# Side-chain edits in a minibinder against RutC

The target was RutC, a putative aminoacrylate peracid reductase. The site studied here consisted of helical surface and nearby loops, with both hydrophobic and charged residues.

Target sequence: MRRIFSGGIYEKKIGYCRAVVAGGFVHVAGTTAQGTDIPEDVEGQCRSALAAIEKALGEAGSGFSDVVRVTYYLPHAPDFEACWPLLAATFGDNPPAATMIECGLIDPKYRIEIEVTALARA

Starting minibinder, 76 residues: GEEREKLRAKLRAAIERLTEAVGWYGRLVARNERAIARSGDPNDPEVQKLLAFAKRELRDSKKARAEVIAALEALN

In silico complex, binder last:
Amino acid sequence: MRRIFSGGIYEKKIGYCRAVVAGGFVHVAGTTAQGTDIPEDVEGQCRSALAAIEKALGEAGSGFSDVVRVTYYLPHAPDFEACWPLLAATFGDNPPAATMIECGLIDPKYRIEIEVTALARA
Amino acid sequence: GEEREKLRAKLRAAIERLTEAVGWYGRLVARNERAIARSGDPNDPEVQKLLAFAKRELRDSKKARAEVIAALEALN
Repeated sequence: MRRIFSGGIYEKKIGYCRAVVAGGFVHVAGTTAQGTDIPEDVEGQCRSALAAIEKALGEAGSGFSDVVRVTYYLPHAPDFEACWPLLAATFGDNPPAATMIECGLIDPKYRIEIEVTALARA
Repeated sequence: GEEREKLRAKLRAAIERLTEAVGWYGRLVARNERAIARSGDPNDPEVQKLLAFAKRELRDSKKARAEVIAALEALN
């Protein structure tokens, strides 16, 4: 079992990491837009979250084509449609099983959070 | 002054975000070009629409970044 850390302040504070590689899978933590100056629009936040996920998957030896499950969390469900072209272009070649849920996120500034599970390649 | 320096900081932050967007959309274009090359129907309108989306976003991000860079330089 291998743990991947991104250096976030909460990793020690509440005991989590960016990803865990175990049992033939890569479990990537729920991911929001990164940094202190995040995009205001949901598509920009989606891109930011996907870029962080891409980095974590790459550190695990995997990529978006290995993703088998994705879950999207949005405070405002109609925002999801703005992300469709980006998501289709990201996942369309190897589409994962997907769930979208409308719910509050840990900080009101976040418009989307993304959680993925991928096949491990190493 | 303080207001001028706050504007510089916002422009630098925008350049960073646009640089990340350019990189991301460049990779997205490449991913979709590979998908078309592997497709049984490379002329499928939906496949072409996704590639066109990625190319448009890349182009728009590069243009926006160039404009923000020019605005930052004008403050010097």

Every structure and outcome below was computed, and none was measured. Each candidate was compared with its parent, the best design up to that point.

## Phenylalanine in place of Trp24

With phenylalanine in place of Trp24, in the binder's first helix, predicted affinity rose sharply. The starting design could not be placed reliably on RutC, whereas Phe24 settled against the target's Arg47, Leu50, Ala51, Phe64 and Leu86. This largely hydrophobic patch probably accommodated a single ring better than the bulkier indole. The candidate became the parent.

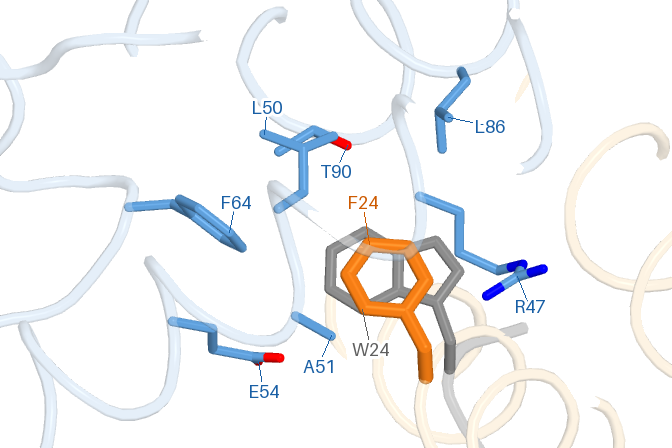
Phenylalanine (orange) in place of Trp24 (gray), with target residues in blue, including Leu50, Phe64 and Leu86. These views use one predicted model apiece and draw its polar contacts as dashes; the description keeps to bonds found in a majority of the models.

## Isoleucine in place of Phe53

Isoleucine in place of Phe53, in the second helix, made the modelled interaction much weaker. The ring had rested on the target's Pro85 and Leu86; isoleucine touched Pro85 and Ala89. Some packing appeared elsewhere, but binder Glu20 lost its salt bridge to target Arg47. A branched side chain may have covered this surface less well than a flat ring.

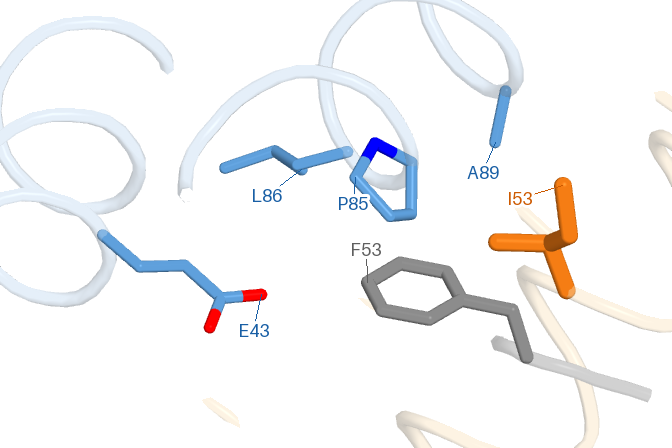
Isoleucine in place of Phe53, beside target Pro85, Leu86 and Ala89.

## Isoleucine in place of Phe24

Predicted binding was greatly reduced by isoleucine in place of Phe24. Where the ring had fitted the hydrophobic patch, there was now no dependable binding arrangement. Since tryptophan had also fared poorly, size and shape appeared to matter beyond hydrophobicity alone.

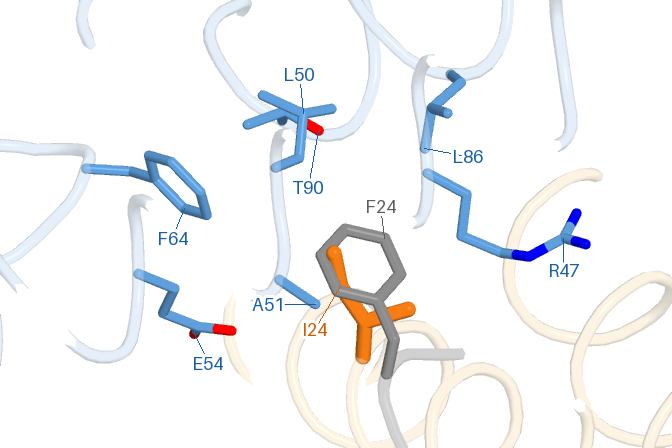
Isoleucine in place of Phe24, with target Leu50, Phe64 and Leu86.

## Lysine in place of Arg27

Lysine in place of Arg27, in the first helix, had a negative predicted effect. Arginine had lain against target Glu54 and formed a salt bridge with it, while lysine only grazed it. The bridge from binder Glu20 also disappeared. The charge was conserved, so arginine's reach and broad guanidinium group probably made the difference.

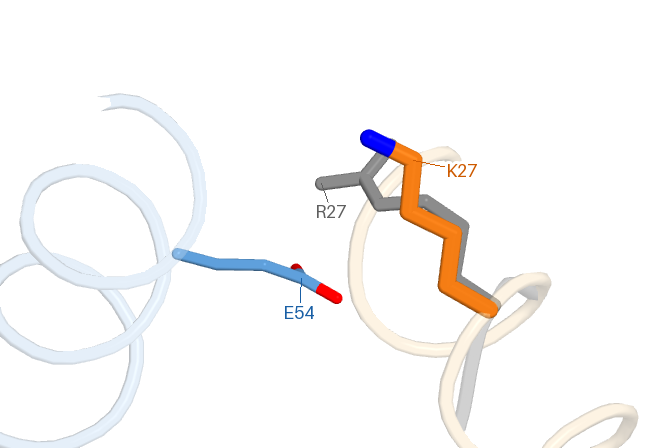
Lysine in place of Arg27, near target Glu54.

## Phenylalanine in place of Asn32

Predicted affinity fell steeply with phenylalanine in place of Asn32, in the first helix. Asparagine had hydrogen-bonded to the backbone of target Ala89. The ring touched Ala89 and Asp93 but could not supply that bond. Despite new packing elsewhere, the binder's Glu20, Leu28 and Arg31 lost contacts, suggesting that the added bulk shifted the interface.

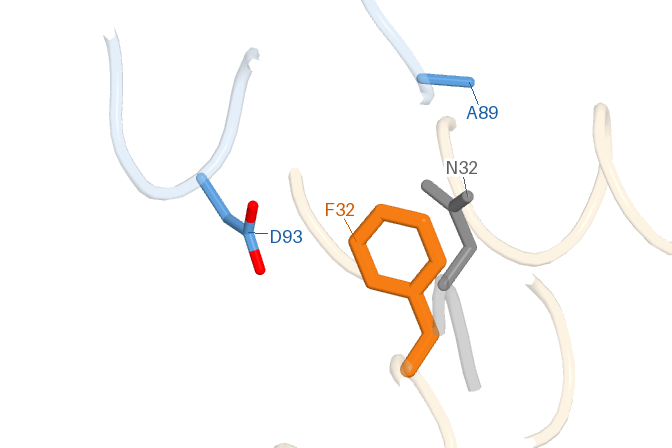
Phenylalanine in place of Asn32, beside target Ala89 and Asp93.

## Serine in place of Ala35

Serine in place of Ala35 left predicted binding essentially unchanged. Both small residues sat against target Asp93 from the first helix, and the hydroxyl added no new interaction. The parent kept alanine.

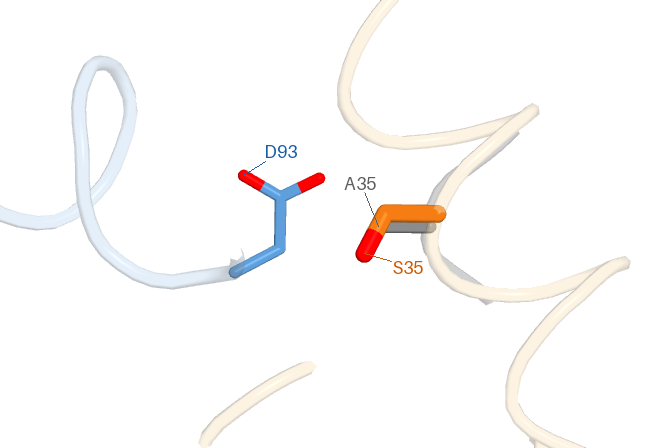
Serine in place of Ala35, next to target Asp93.

## Tyrosine in place of Asn32

The candidate with tyrosine in place of Asn32 was expected to be a weaker binder. It retained a hydrogen bond to the backbone of target Ala89, but its packing moved from Ala89 to Asp93. The binder's Leu28, Arg31 and Ala35 lost packing contacts, although other contacts formed. As with phenylalanine, a large ring seemed to disturb its neighbours, with the hydrogen bond perhaps limiting the damage.

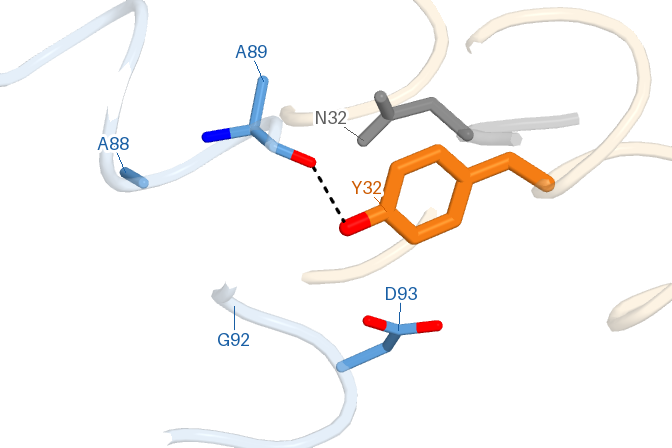
Tyrosine in place of Asn32, with target Ala88, Ala89, Gly92 and Asp93.

## Tyrosine in place of Phe53

The predicted effect of tyrosine in place of Phe53 was about neutral. Tyrosine stayed on the target's Pro85 and Leu86, reached Ala89 and Glu43, and hydrogen-bonded to the latter. The cost of removing water from these polar groups may have offset the new bond. Phenylalanine was retained.

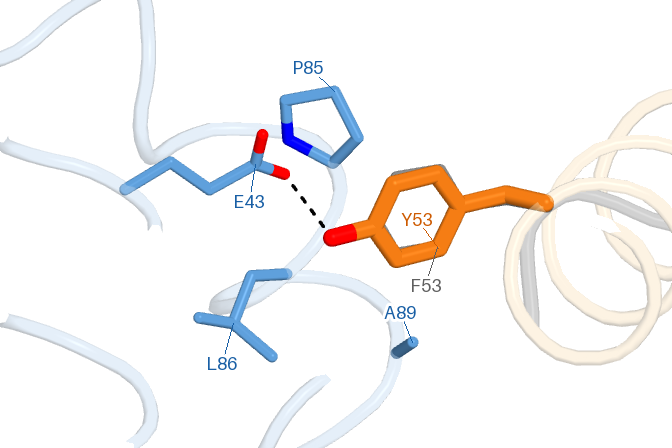
Tyrosine in place of Phe53, among target Glu43, Pro85, Leu86 and Ala89.

## Tyrosine in place of Glu20

The modelled interaction became far weaker with tyrosine in place of Glu20, in the first helix. Glutamate's salt bridge to target Arg47 vanished, and tyrosine found no lasting partner. Binder Phe53 gained packing against target Ala89, while binder Asn32 lost it. The missing charge, the added bulk or both could have been responsible.

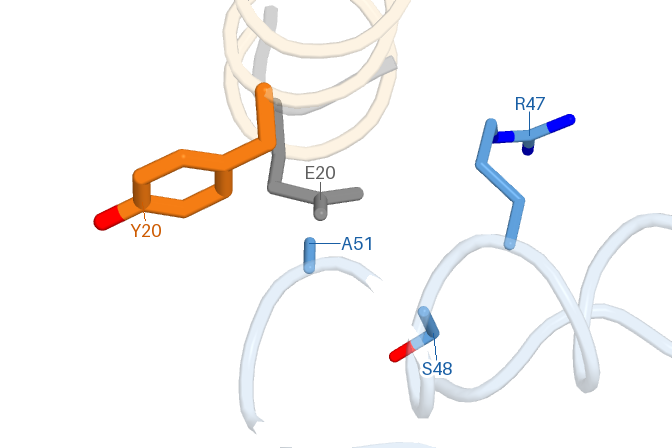
Tyrosine in place of Glu20, with target Arg47, Ser48 and Ala51.

## Aspartate in place of Glu20

With aspartate in place of Glu20, predicted affinity held roughly level. The shorter acid also lacked the bridge to target Arg47 and made no persistent contact, so losing that bridge could not alone explain the tyrosine result. A nearby negative charge may have been enough. Glutamate stayed in the parent.

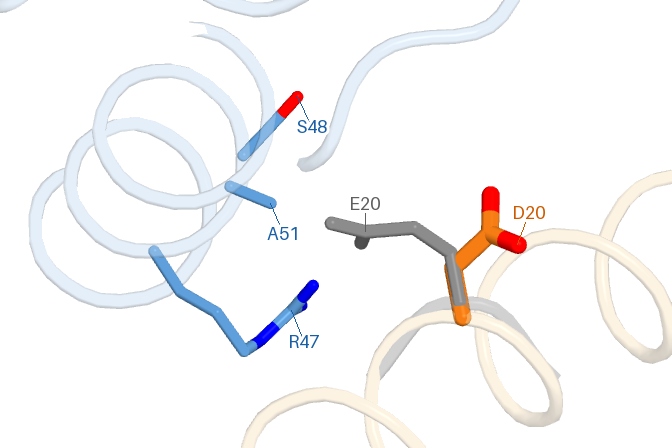
Aspartate in place of Glu20, with target Arg47, Ser48 and Ala51.

## Arginine in place of Val47

Arginine in place of Val47, in the binder's second helix, improved predicted binding. Valine had made no consistent contact with RutC, whereas arginine formed a salt bridge with Asp93 in a target loop. Its length and positive charge apparently put an idle position to use. This edit was carried forward.

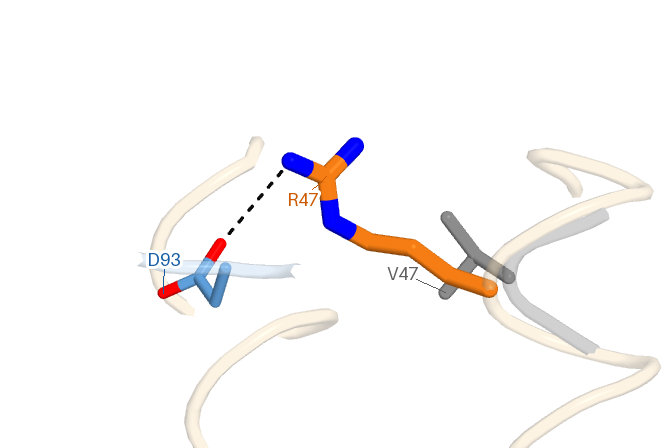
Arginine in place of Val47, near target Asp93.

## Threonine in place of Ala35

Predicted affinity fell with threonine in place of Ala35. Contact with target Asp93 persisted, but binder Arg38 lost its salt bridge to that residue, and binder Asn32 no longer packed against target Ala89. Serine had been tolerated, so threonine's branching, which adds bulk and suits helices poorly, was a likelier cause than its hydroxyl.

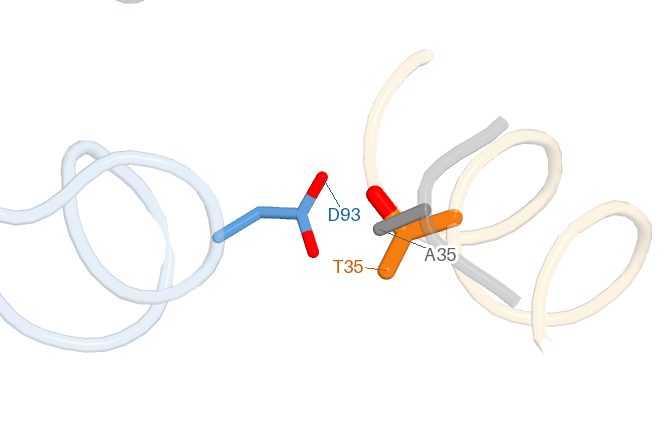
Threonine in place of Ala35, next to target Asp93.

## Lysine in place of Arg38

Lysine in place of Arg38, late in the first helix, made little difference to predicted binding. Arginine's salt bridge to target Asp93 went unreplaced, and binder Arg31 lost its hydrogen bond to the backbone of target Thr90. Binder Arg47, which also paired with Asp93, may have made the bridge dispensable. The edit was not kept.

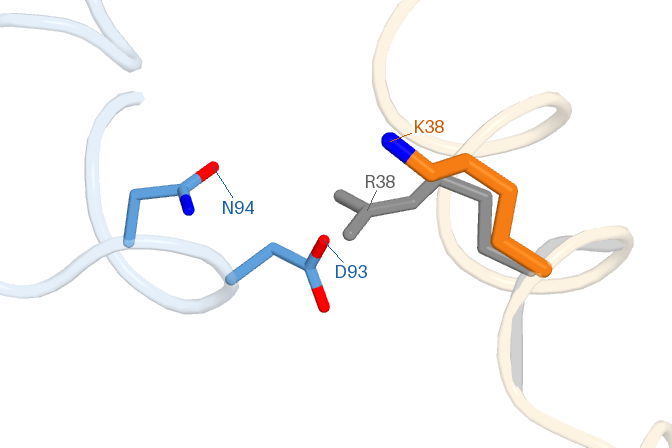
Lysine in place of Arg38, with target Asp93 and Asn94.

## Tyrosine in place of Leu28

Tyrosine in place of Leu28, in the first helix, had a strongly negative predicted effect. Leucine had nestled against the target's Ala89 and Thr90, but with tyrosine the binder's placement became uncertain. The space was possibly too tight for a rigid ring with a polar tip.

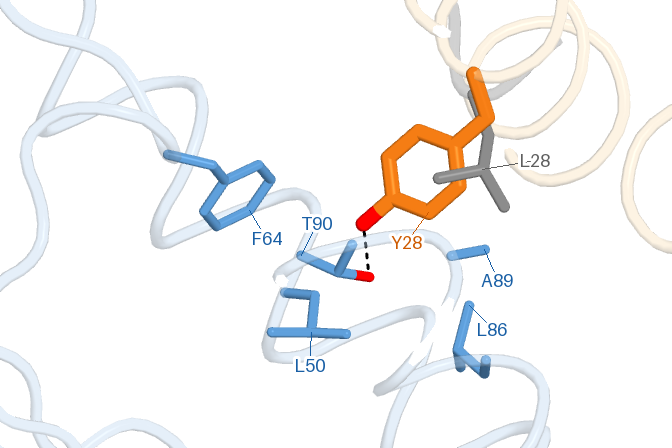
Tyrosine in place of Leu28, with target Phe64, Leu86, Ala89 and Thr90.

## Lysine in place of binder Arg47

Predicted binding was about the same with lysine in place of the binder's Arg47. The salt bridge to target Asp93 survived, while binder Arg31 exchanged its hydrogen bond to target Thr90 for packing. Either long, positive side chain seemed adequate, and the parent kept arginine.

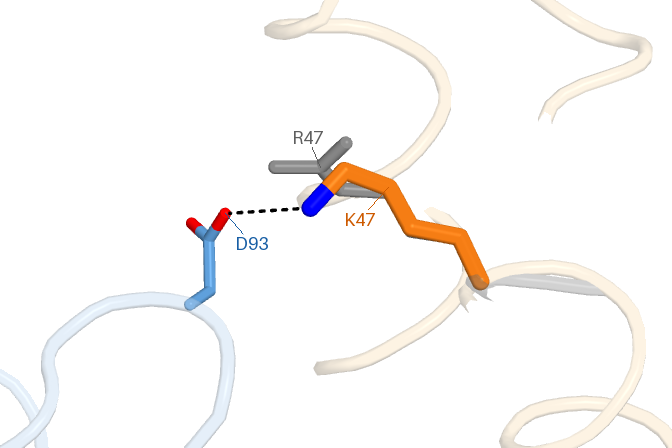
Lysine in place of binder Arg47, near target Asp93.

## Arginine in place of Glu57

The modelled interaction got stronger with arginine in place of Glu57, in the second helix. Glutamate had put a negative charge close to target Glu43, and arginine formed a salt bridge there instead. Binder Arg31 again traded its hydrogen bond to target Thr90 for packing. Turning repulsion into attraction probably explained the gain, and this candidate became the parent.

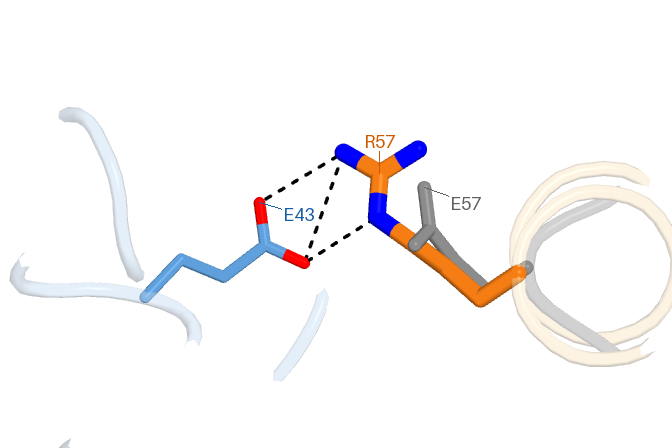
Arginine in place of Glu57, near target Glu43.

## Lysine in place of Leu28

With lysine in place of Leu28, the candidate was expected to be a much weaker binder. Leucine's fit against target Ala89 and Thr90 gave way to a complex too uncertain to interpret. Burying a charge was plausibly costly, and together with the tyrosine result this suggested a need for a moderately sized, nonpolar residue. Leucine remained.

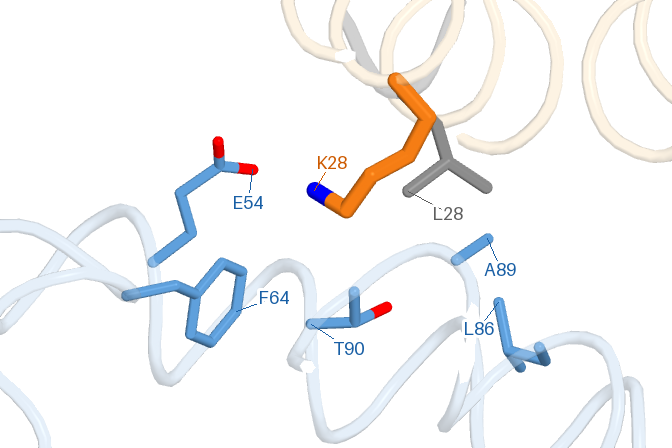
Lysine in place of Leu28, with target Phe64, Leu86, Ala89 and Thr90.

## The final design and what RutC wants from a binder

The best design combined phenylalanine in place of Trp24, arginine in place of Val47 and arginine in place of Glu57. Its predicted binding was greatly improved over the start, and its interface was modelled with confidence.

Final sequence: GEEREKLRAKLRAAIERLTEAVGFYGRLVARNERAIARSGDPNDPERQKLLAFAKRRLRDSKKARAEVIAALEALN

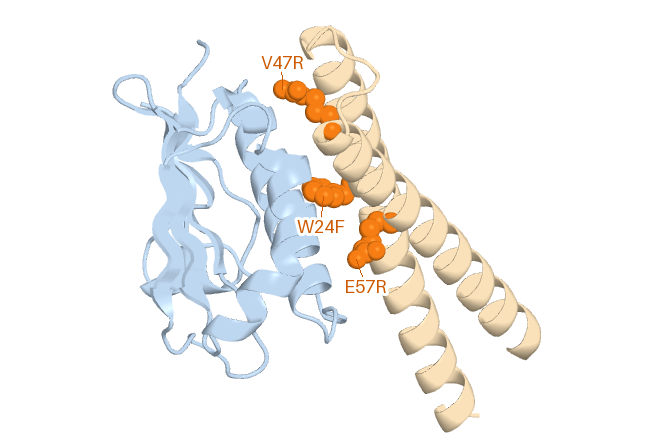
The final complex, with RutC in pale blue, the binder in pale orange and the side chains that differ from the start as orange spheres.

The predictions favored a closely fitted hydrophobic centre on the binder: phenylalanine at 24 against target Leu50, Phe64 and Leu86, leucine at 28 against target Ala89 and Thr90, and phenylalanine or tyrosine at 53 over target Pro85 and Leu86. Beside this centre they favored compact residues, with asparagine at 32 bonding to the target backbone and alanine or serine at 35.

Around these, the preferred binder charges complemented the target's: an acid at 20 near Arg47, arginine rather than lysine at 27 for Glu54, arginine or lysine at 47 for Asp93, and arginine at 57 for Glu43. Position 38 accepted either arginine or lysine.

The binder choices to avoid, according to the predictions, were tryptophan or isoleucine at 24, tyrosine or lysine at 28, aromatic rings at 20 or 32, threonine at 35, isoleucine at 53, and a negative charge at 57.